Client: The target is a ubiquitin-like domain-containing protein from Archaea.

Target sequence: MGSEFNITVIVSSSSKEVTLAVTDSNSVNSIMETLVETLHLSQKYVLTDDSNRILSGSLTCSDCGFHEGSKLLLIPDPTGGFYS

Starting antibody Fv, numbered sequentially along each chain: VH: QVQLQQSDAELVKPGASVKISCKASGYTITDDTAHWVKQKPEQGLEWIGYIEIGEGETKYNEKFKGKATLTADKSSSTAYMQLNSLTSEDSAVYFCKMANVMYWGQGTTLTVSS VL: DIVMTQSQKFMSTSLGNRVSVTCKASQNVYKRLAWFQQKPGQSPKTLIYSASTRFSGVPDRFTGSGSGTDFTLTINNVQSEDLAEYFCQQGNILQFTFGGGTKLEIK

Consultant: All the structures and outcomes here are computed predictions, and none is a measurement.

Client: What does heavy His35Arg do?

Consultant: It underperforms the starting design in silico. His35, in CDR-H1, rests against target Pro78 and hydrogen-bonds to its backbone. Arginine is longer and charged, so it may not fit there, though the model gives no reliable pose to check.

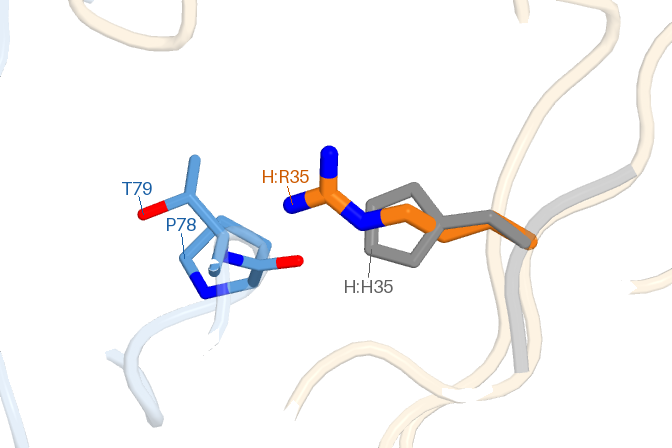
Heavy His35Arg near target Pro78 and Thr79, with the old side chain gray, the new one orange and target residues blue. Here and below, any dashes link polar atoms that lie close in one sampled model; the text follows the consensus of the predictions, so the two can differ.

Client: And heavy Tyr50Gly?

Consultant: That scores below the start. This CDR-H2 tyrosine lies against target Pro78, and aromatic rings pair well with proline. Glycine removes that surface, and the binding arrangement becomes uncertain.

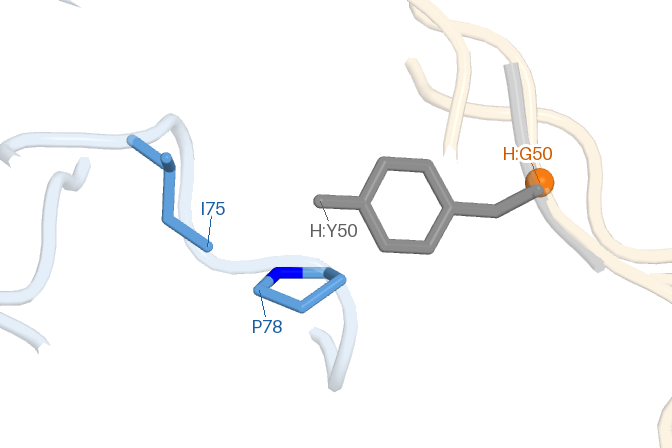
Heavy Tyr50Gly beside target Ile75 and Pro78.

Client: What about heavy Thr33Phe with light Gly91Asp and Leu94Trp?

Consultant: This design outperforms the start in silico and becomes the current lead. Thr33 only grazes target Asp77 and Pro78, whereas Phe33 covers both, plus Pro76. In CDR-L3, Asp91 settles against target Thr79, and Trp94 trades target Asn52 for Ile54. Some heavy-chain contacts go, including Glu57's hydrogen bond to target Ser12. The added aromatic surface plausibly helps, but no edit is isolated.

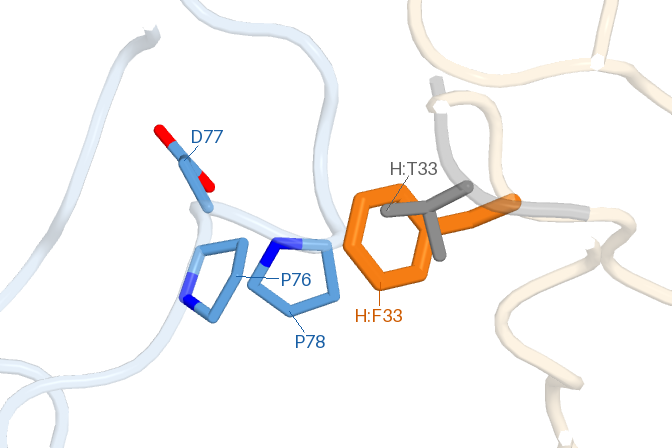
Heavy Thr33Phe with target Pro76, Asp77 and Pro78.

Client: How does light Tyr30Arg fare?

Consultant: It is a poorer predicted binder than the current lead. Tyr30, in CDR-L1, leans on target Ser56 and Leu59. A flexible, charged side chain probably suits that leucine less than a ring does, but arginine's placement is unresolved.

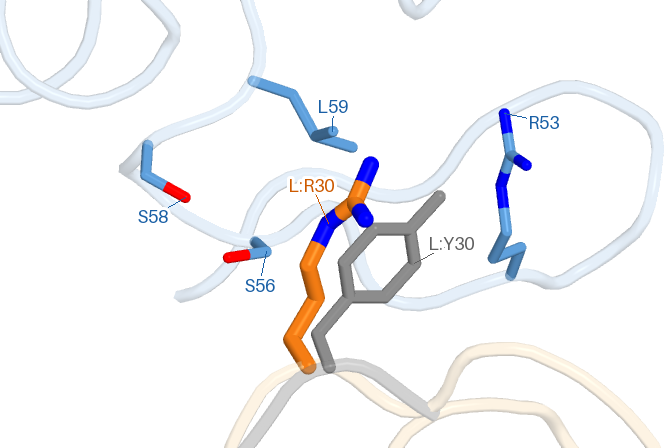
Light Tyr30Arg near target Ser56 and Leu59.

Client: Take heavy Asn100Pro and Met102Glu with light Asn92Asp and Phe96Asn.

Consultant: Together they are predicted to diminish binding. Light Asn92 has a backbone hydrogen bond with target Ile54, while the other three only skim the target's Thr79 to Phe82 stretch. Replacing two hydrophobic side chains with polar ones may hurt, but without a dependable pose the cause stays open.

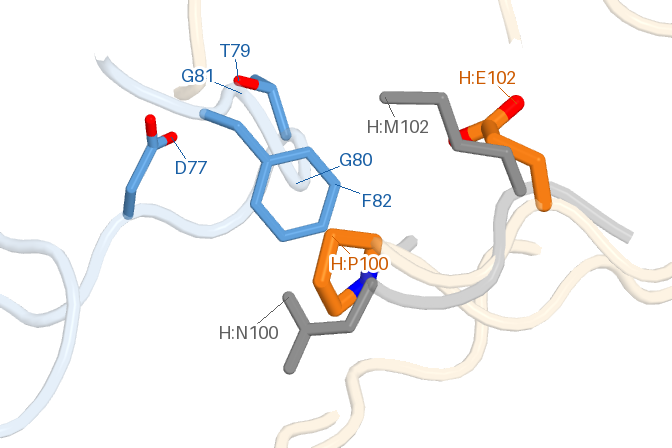
Heavy Asn100Pro and Met102Glu near target Thr79, Gly80 and Phe82.

Client: What of heavy Asp31Asn and Phe33Tyr with light Asp91Ser and Asn92Trp?

Consultant: That design scores far below the current lead. The edits alter residues touching target Pro76 to Thr79 and Ile54, and one faintly touching Gln43. No trustworthy pose emerges, so contacts cannot identify the culprit.

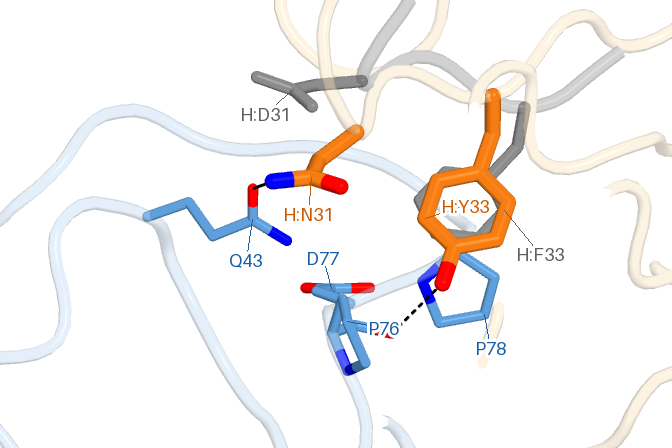
Heavy Phe33Tyr and Asp31Asn with target Gln43, Pro76, Asp77 and Pro78.

Client: And heavy Tyr50Leu with light Arg32Tyr, Tyr49Pro and Phe96Ser?

Consultant: Predicted binding falls sharply, with no settled pose. Light Arg32 contacts target Ile54, hydrogen-bonds to Thr79 and forms a salt bridge with Asp77, which tyrosine cannot do. The heavy-chain ring against target Pro78 also goes. Light Tyr49 and Phe96 touch little here, though a framework proline could disturb the fold.

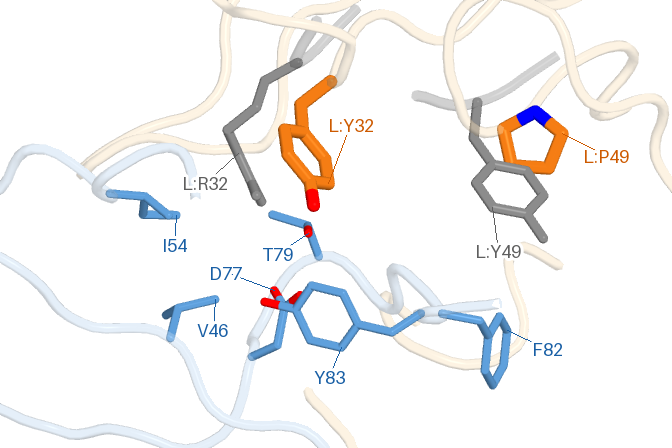
Light Arg32Tyr and Tyr49Pro near target Ile54, Asp77, Thr79 and Phe82.

Client: What happens with light Trp94Leu alone?

Consultant: It is a far better predicted binder and becomes the current lead. The restored leucine keeps tryptophan's contact with target Ile54, nestles against Asn52 and makes a backbone hydrogen bond with it. That apparently outweighs losing light Arg32's salt bridge to target Asp77. Tryptophan is probably too bulky, so the earlier three-edit gain likely comes despite it.

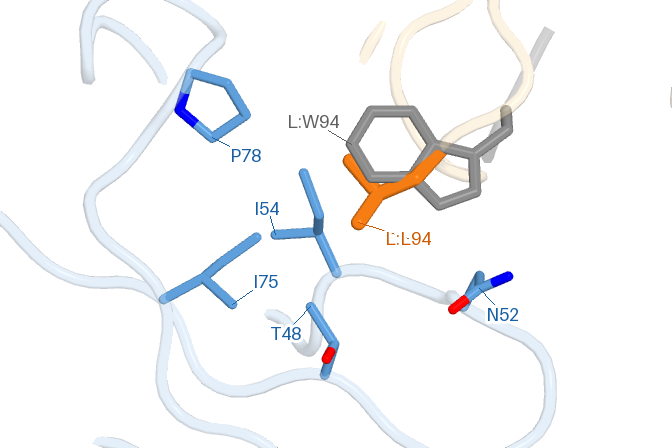
Light Trp94Leu with target Asn52, Ile54 and Ile75.

Client: How about heavy Asn100Lys with light Phe55Tyr, Asp91Gly and Asn92Tyr?

Consultant: The set is predicted to boost binding, and all four edits carry into the current lead. Tyr92 keeps the backbone hydrogen bond with target Ile54 and adds packing against Arg53 and Ile54. Tyr55, in CDR-L2, reaches target Phe82, where phenylalanine has no steady contact. Gly91 loosens its touch on target Thr79, and Lys100 stays as peripheral as asparagine. Light Leu94 also gains target Ile75, and light Phe96 gains Ile54. The tyrosines look useful, but the credit is shared.

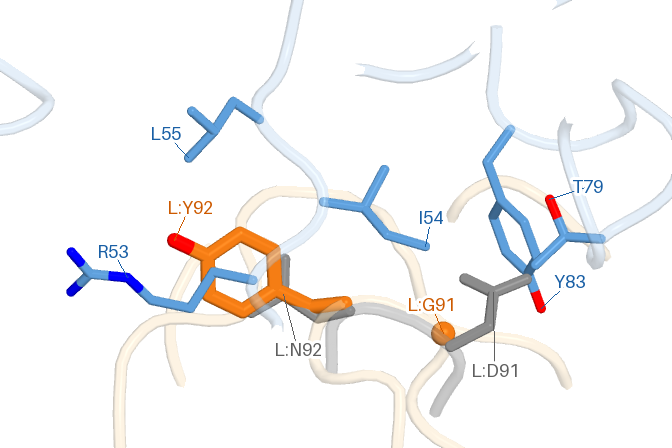
Light Asn92Tyr and Asp91Gly with target Arg53, Ile54 and Thr79.

Client: What do light Tyr49Phe, Ile93Leu and Phe96Tyr give?

Consultant: They underperform badly in silico, conservative as they look. Phe49 still meets target Phe82, but Leu93 slips off Arg53, and Tyr96 keeps Thr79 while losing Ile54. Light Arg32 and Ser50 lose their hydrogen bonds, and light Tyr55 leaves target Phe82. This suggests a fit sensitive to exact shape.

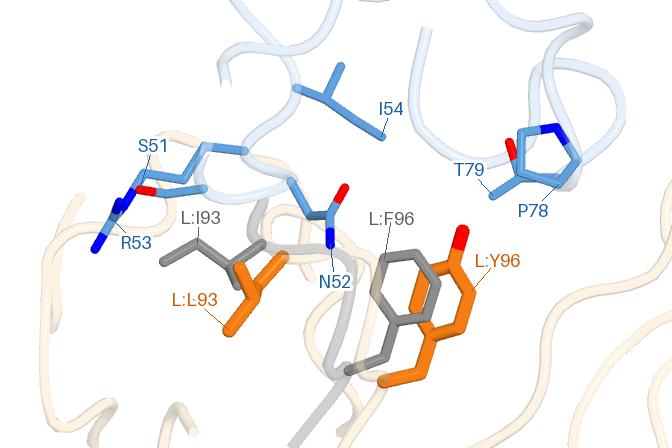
Light Phe96Tyr and Ile93Leu with target Arg53, Ile54 and Thr79.

Client: And heavy His35Met and Lys59Leu with light Tyr49Phe and Leu94Lys?

Consultant: This scores far below the current lead, and its placement is uncertain. The heavy edits remove side chains that hydrogen-bond to target Pro78 and Asn52. Lys94 puts a charge where leucine meets target Ile54 and Ile75. Any of these could be costly.

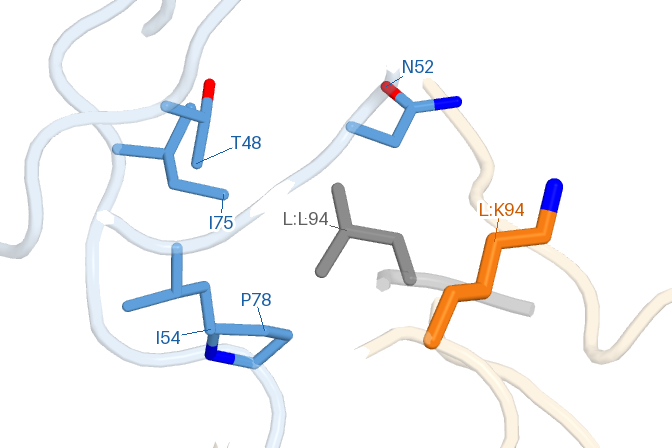
Light Leu94Lys near target Asn52, Ile54 and Ile75.

Client: Consider heavy Tyr50Ile, Lys59Asn and Lys100Trp with light Ser50Trp.

Consultant: It is a poorer predicted binder. Trp100, in CDR-H3, gains target Thr79, Phe82 and Tyr83, including a hydrogen bond to Tyr83. Light Trp50 meets target Tyr83 and Ser84 but gives up serine's bond to the Phe82 backbone. Meanwhile heavy Ile50 hardly reaches target Pro78, and Asn59 loses the hydrogen bond to Asn52. The added bulk seems not to repay those losses.

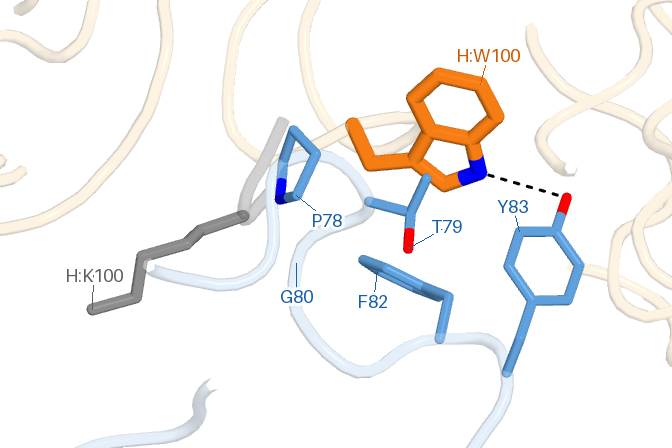
Heavy Lys100Trp with target Thr79, Phe82 and Tyr83.

Client: What about heavy Asp31Thr with light Gly91Asp and Leu94Val?

Consultant: The combination is predicted to diminish binding greatly. Thr31 gains target Gln43 and Asp91 gains Thr79, but the shorter Val94 misses Ile75. Light Arg32, Ser50 and Tyr55 also lose contacts with target Phe82 or Tyr83. Asp91 appears in earlier leads, so it is not simply forbidden.

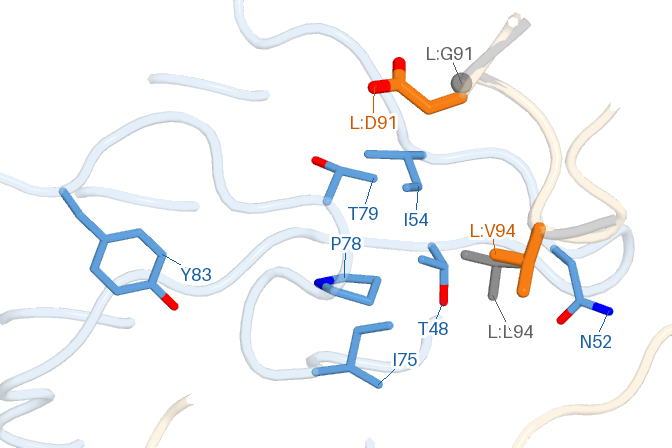
Light Leu94Val and Gly91Asp with target Ile54, Ile75 and Thr79.

Client: How does light Tyr92Asp compare?

Consultant: It scores below the current lead. Aspartate forms a salt bridge with target Arg53 and keeps the backbone hydrogen bond, but stops packing against Ile54. Light Phe96 also loses target Ile54, and light Arg32 loses its bond to Thr79. Covering the isoleucine seems worth more than pairing charges.

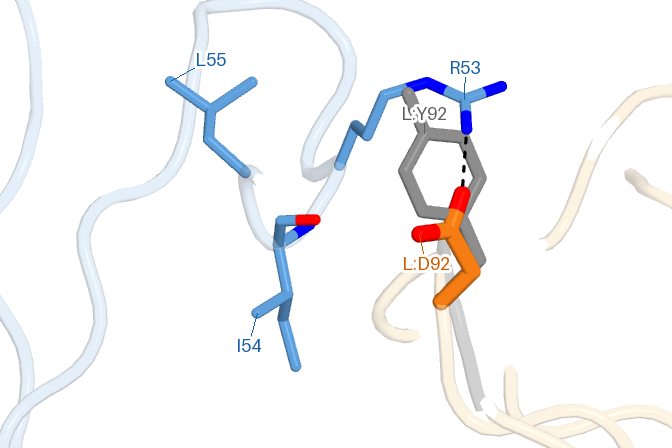
Light Tyr92Asp beside target Arg53 and Ile54.

Client: And heavy Ala99Ile with light Leu33Phe and Tyr92Arg?

Consultant: That is a much poorer predicted binder, and the pose shifts. Ala99 fits against target Thr79, whereas the larger isoleucine only brushes Pro76 to Pro78. Light Phe33 loses leucine's faint touch on target Tyr83. Arg92 gives up tyrosine's hold on target Arg53 and Ile54, and backbone bonds to Asn52, Ile54 and Phe82 vanish. Crowding at 99 or charge repulsion at 92 could contribute.

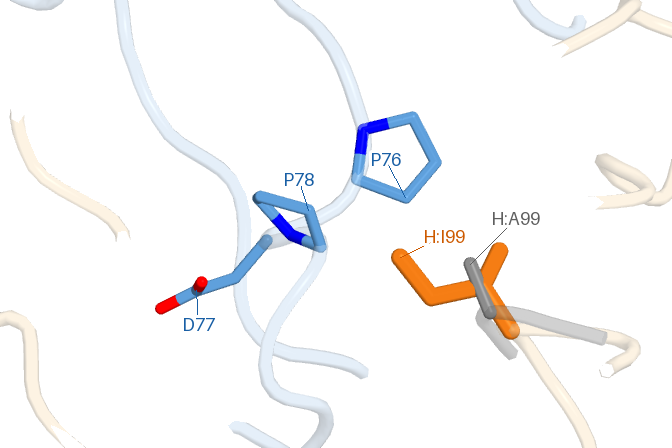
Heavy Ala99Ile near target Pro76, Asp77 and Pro78.

Client: What of heavy Tyr50Ser with light Ile93Val and Leu94Asn?

Consultant: It underperforms by a wide margin in silico, with no reliable pose. The edits shrink or make polar the side chains meeting target Pro78, Arg53 and the Ile54 and Ile75 pair, so lost packing is a plausible cause.

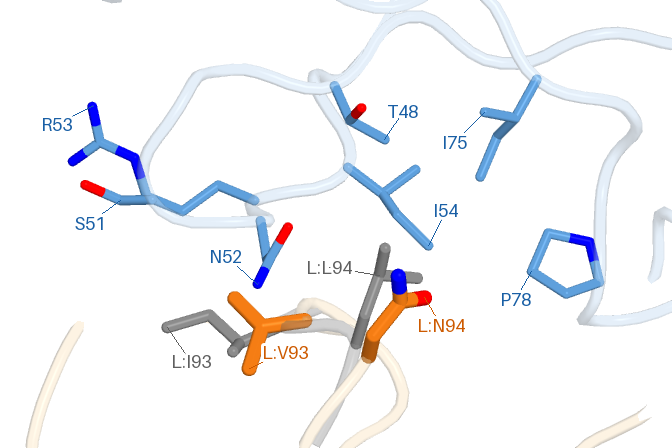
Light Leu94Asn and Ile93Val near target Asn52, Arg53, Ile54 and Ile75.

Client: And light Leu94Asn by itself?

Consultant: It too scores far below the current lead. Asparagine keeps the backbone hydrogen bond and contact with target Asn52, but loses both Ile54 and Ile75. Light Arg32's bond to target Thr79 also goes. Since asparagine is about leucine's size, hydrophobicity appears to matter here.

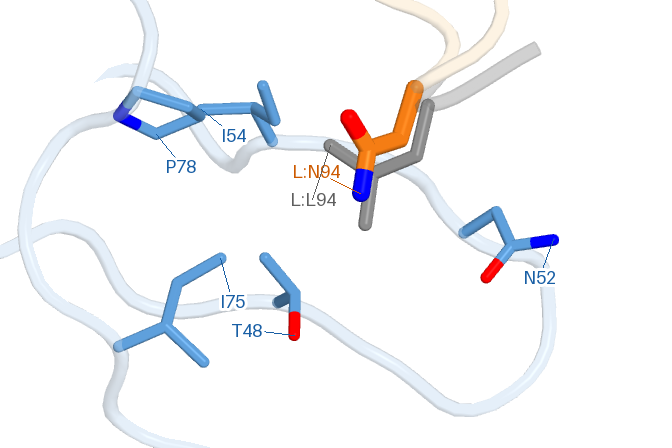
Light Leu94Asn with target Asn52, Ile54 and Ile75.

Client: Which design is best overall?

Consultant: The current lead, a far better predicted binder than the start, with a confidently modelled interface. It carries heavy Thr33Phe and Asn100Lys and light Phe55Tyr and Asn92Tyr, while light Gly91 and Leu94 are as they began.

Its sequence: VH: QVQLQQSDAELVKPGASVKISCKASGYTITDDFAHWVKQKPEQGLEWIGYIEIGEGETKYNEKFKGKATLTADKSSSTAYMQLNSLTSEDSAVYFCKMAKVMYWGQGTTLTVSS VL: DIVMTQSQKFMSTSLGNRVSVTCKASQNVYKRLAWFQQKPGQSPKTLIYSASTRYSGVPDRFTGSGSGTDFTLTINNVQSEDLAEYFCQQGYILQFTFGGGTKLEIK

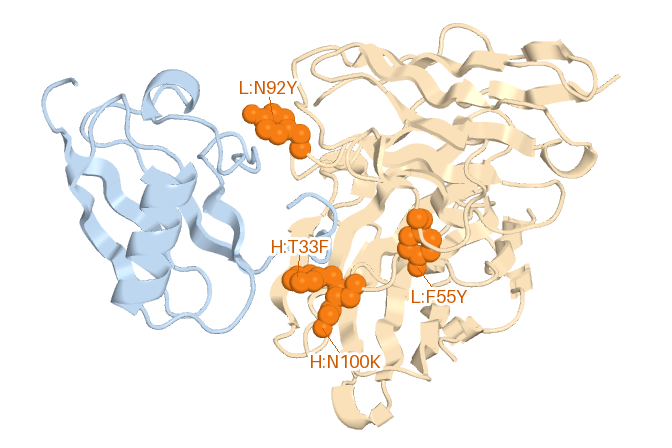
The final complex, with the target pale blue, the binder pale orange and side chains that differ from the start as orange spheres.

Client: What does this target want from a binder?

Consultant: The predictions favor hydrophobic cover for target Ile54 and Ile75. Leucine at light 94 has the clearest support, with Tyr92, Ile93 and Phe96 completing the fit around target Asn52 to Ile54. Around target Pro76 to Thr79, they favor rings at heavy 33 and 50, hydrogen bonds from heavy His35 and light Arg32, and probably a small residue at heavy 99. Light Tyr30 covers target Leu59, heavy Lys59 bonds to target Asn52, and light Tyr49, Ser50 and Tyr55 with heavy Met102 hold target Phe82, though most of these are never edited alone.

The predictions disfavor bulky or polar residues at light 94, arginine at heavy 35 or light 30, removing the ring at heavy 50, and trading the ring at light 92 for a salt bridge.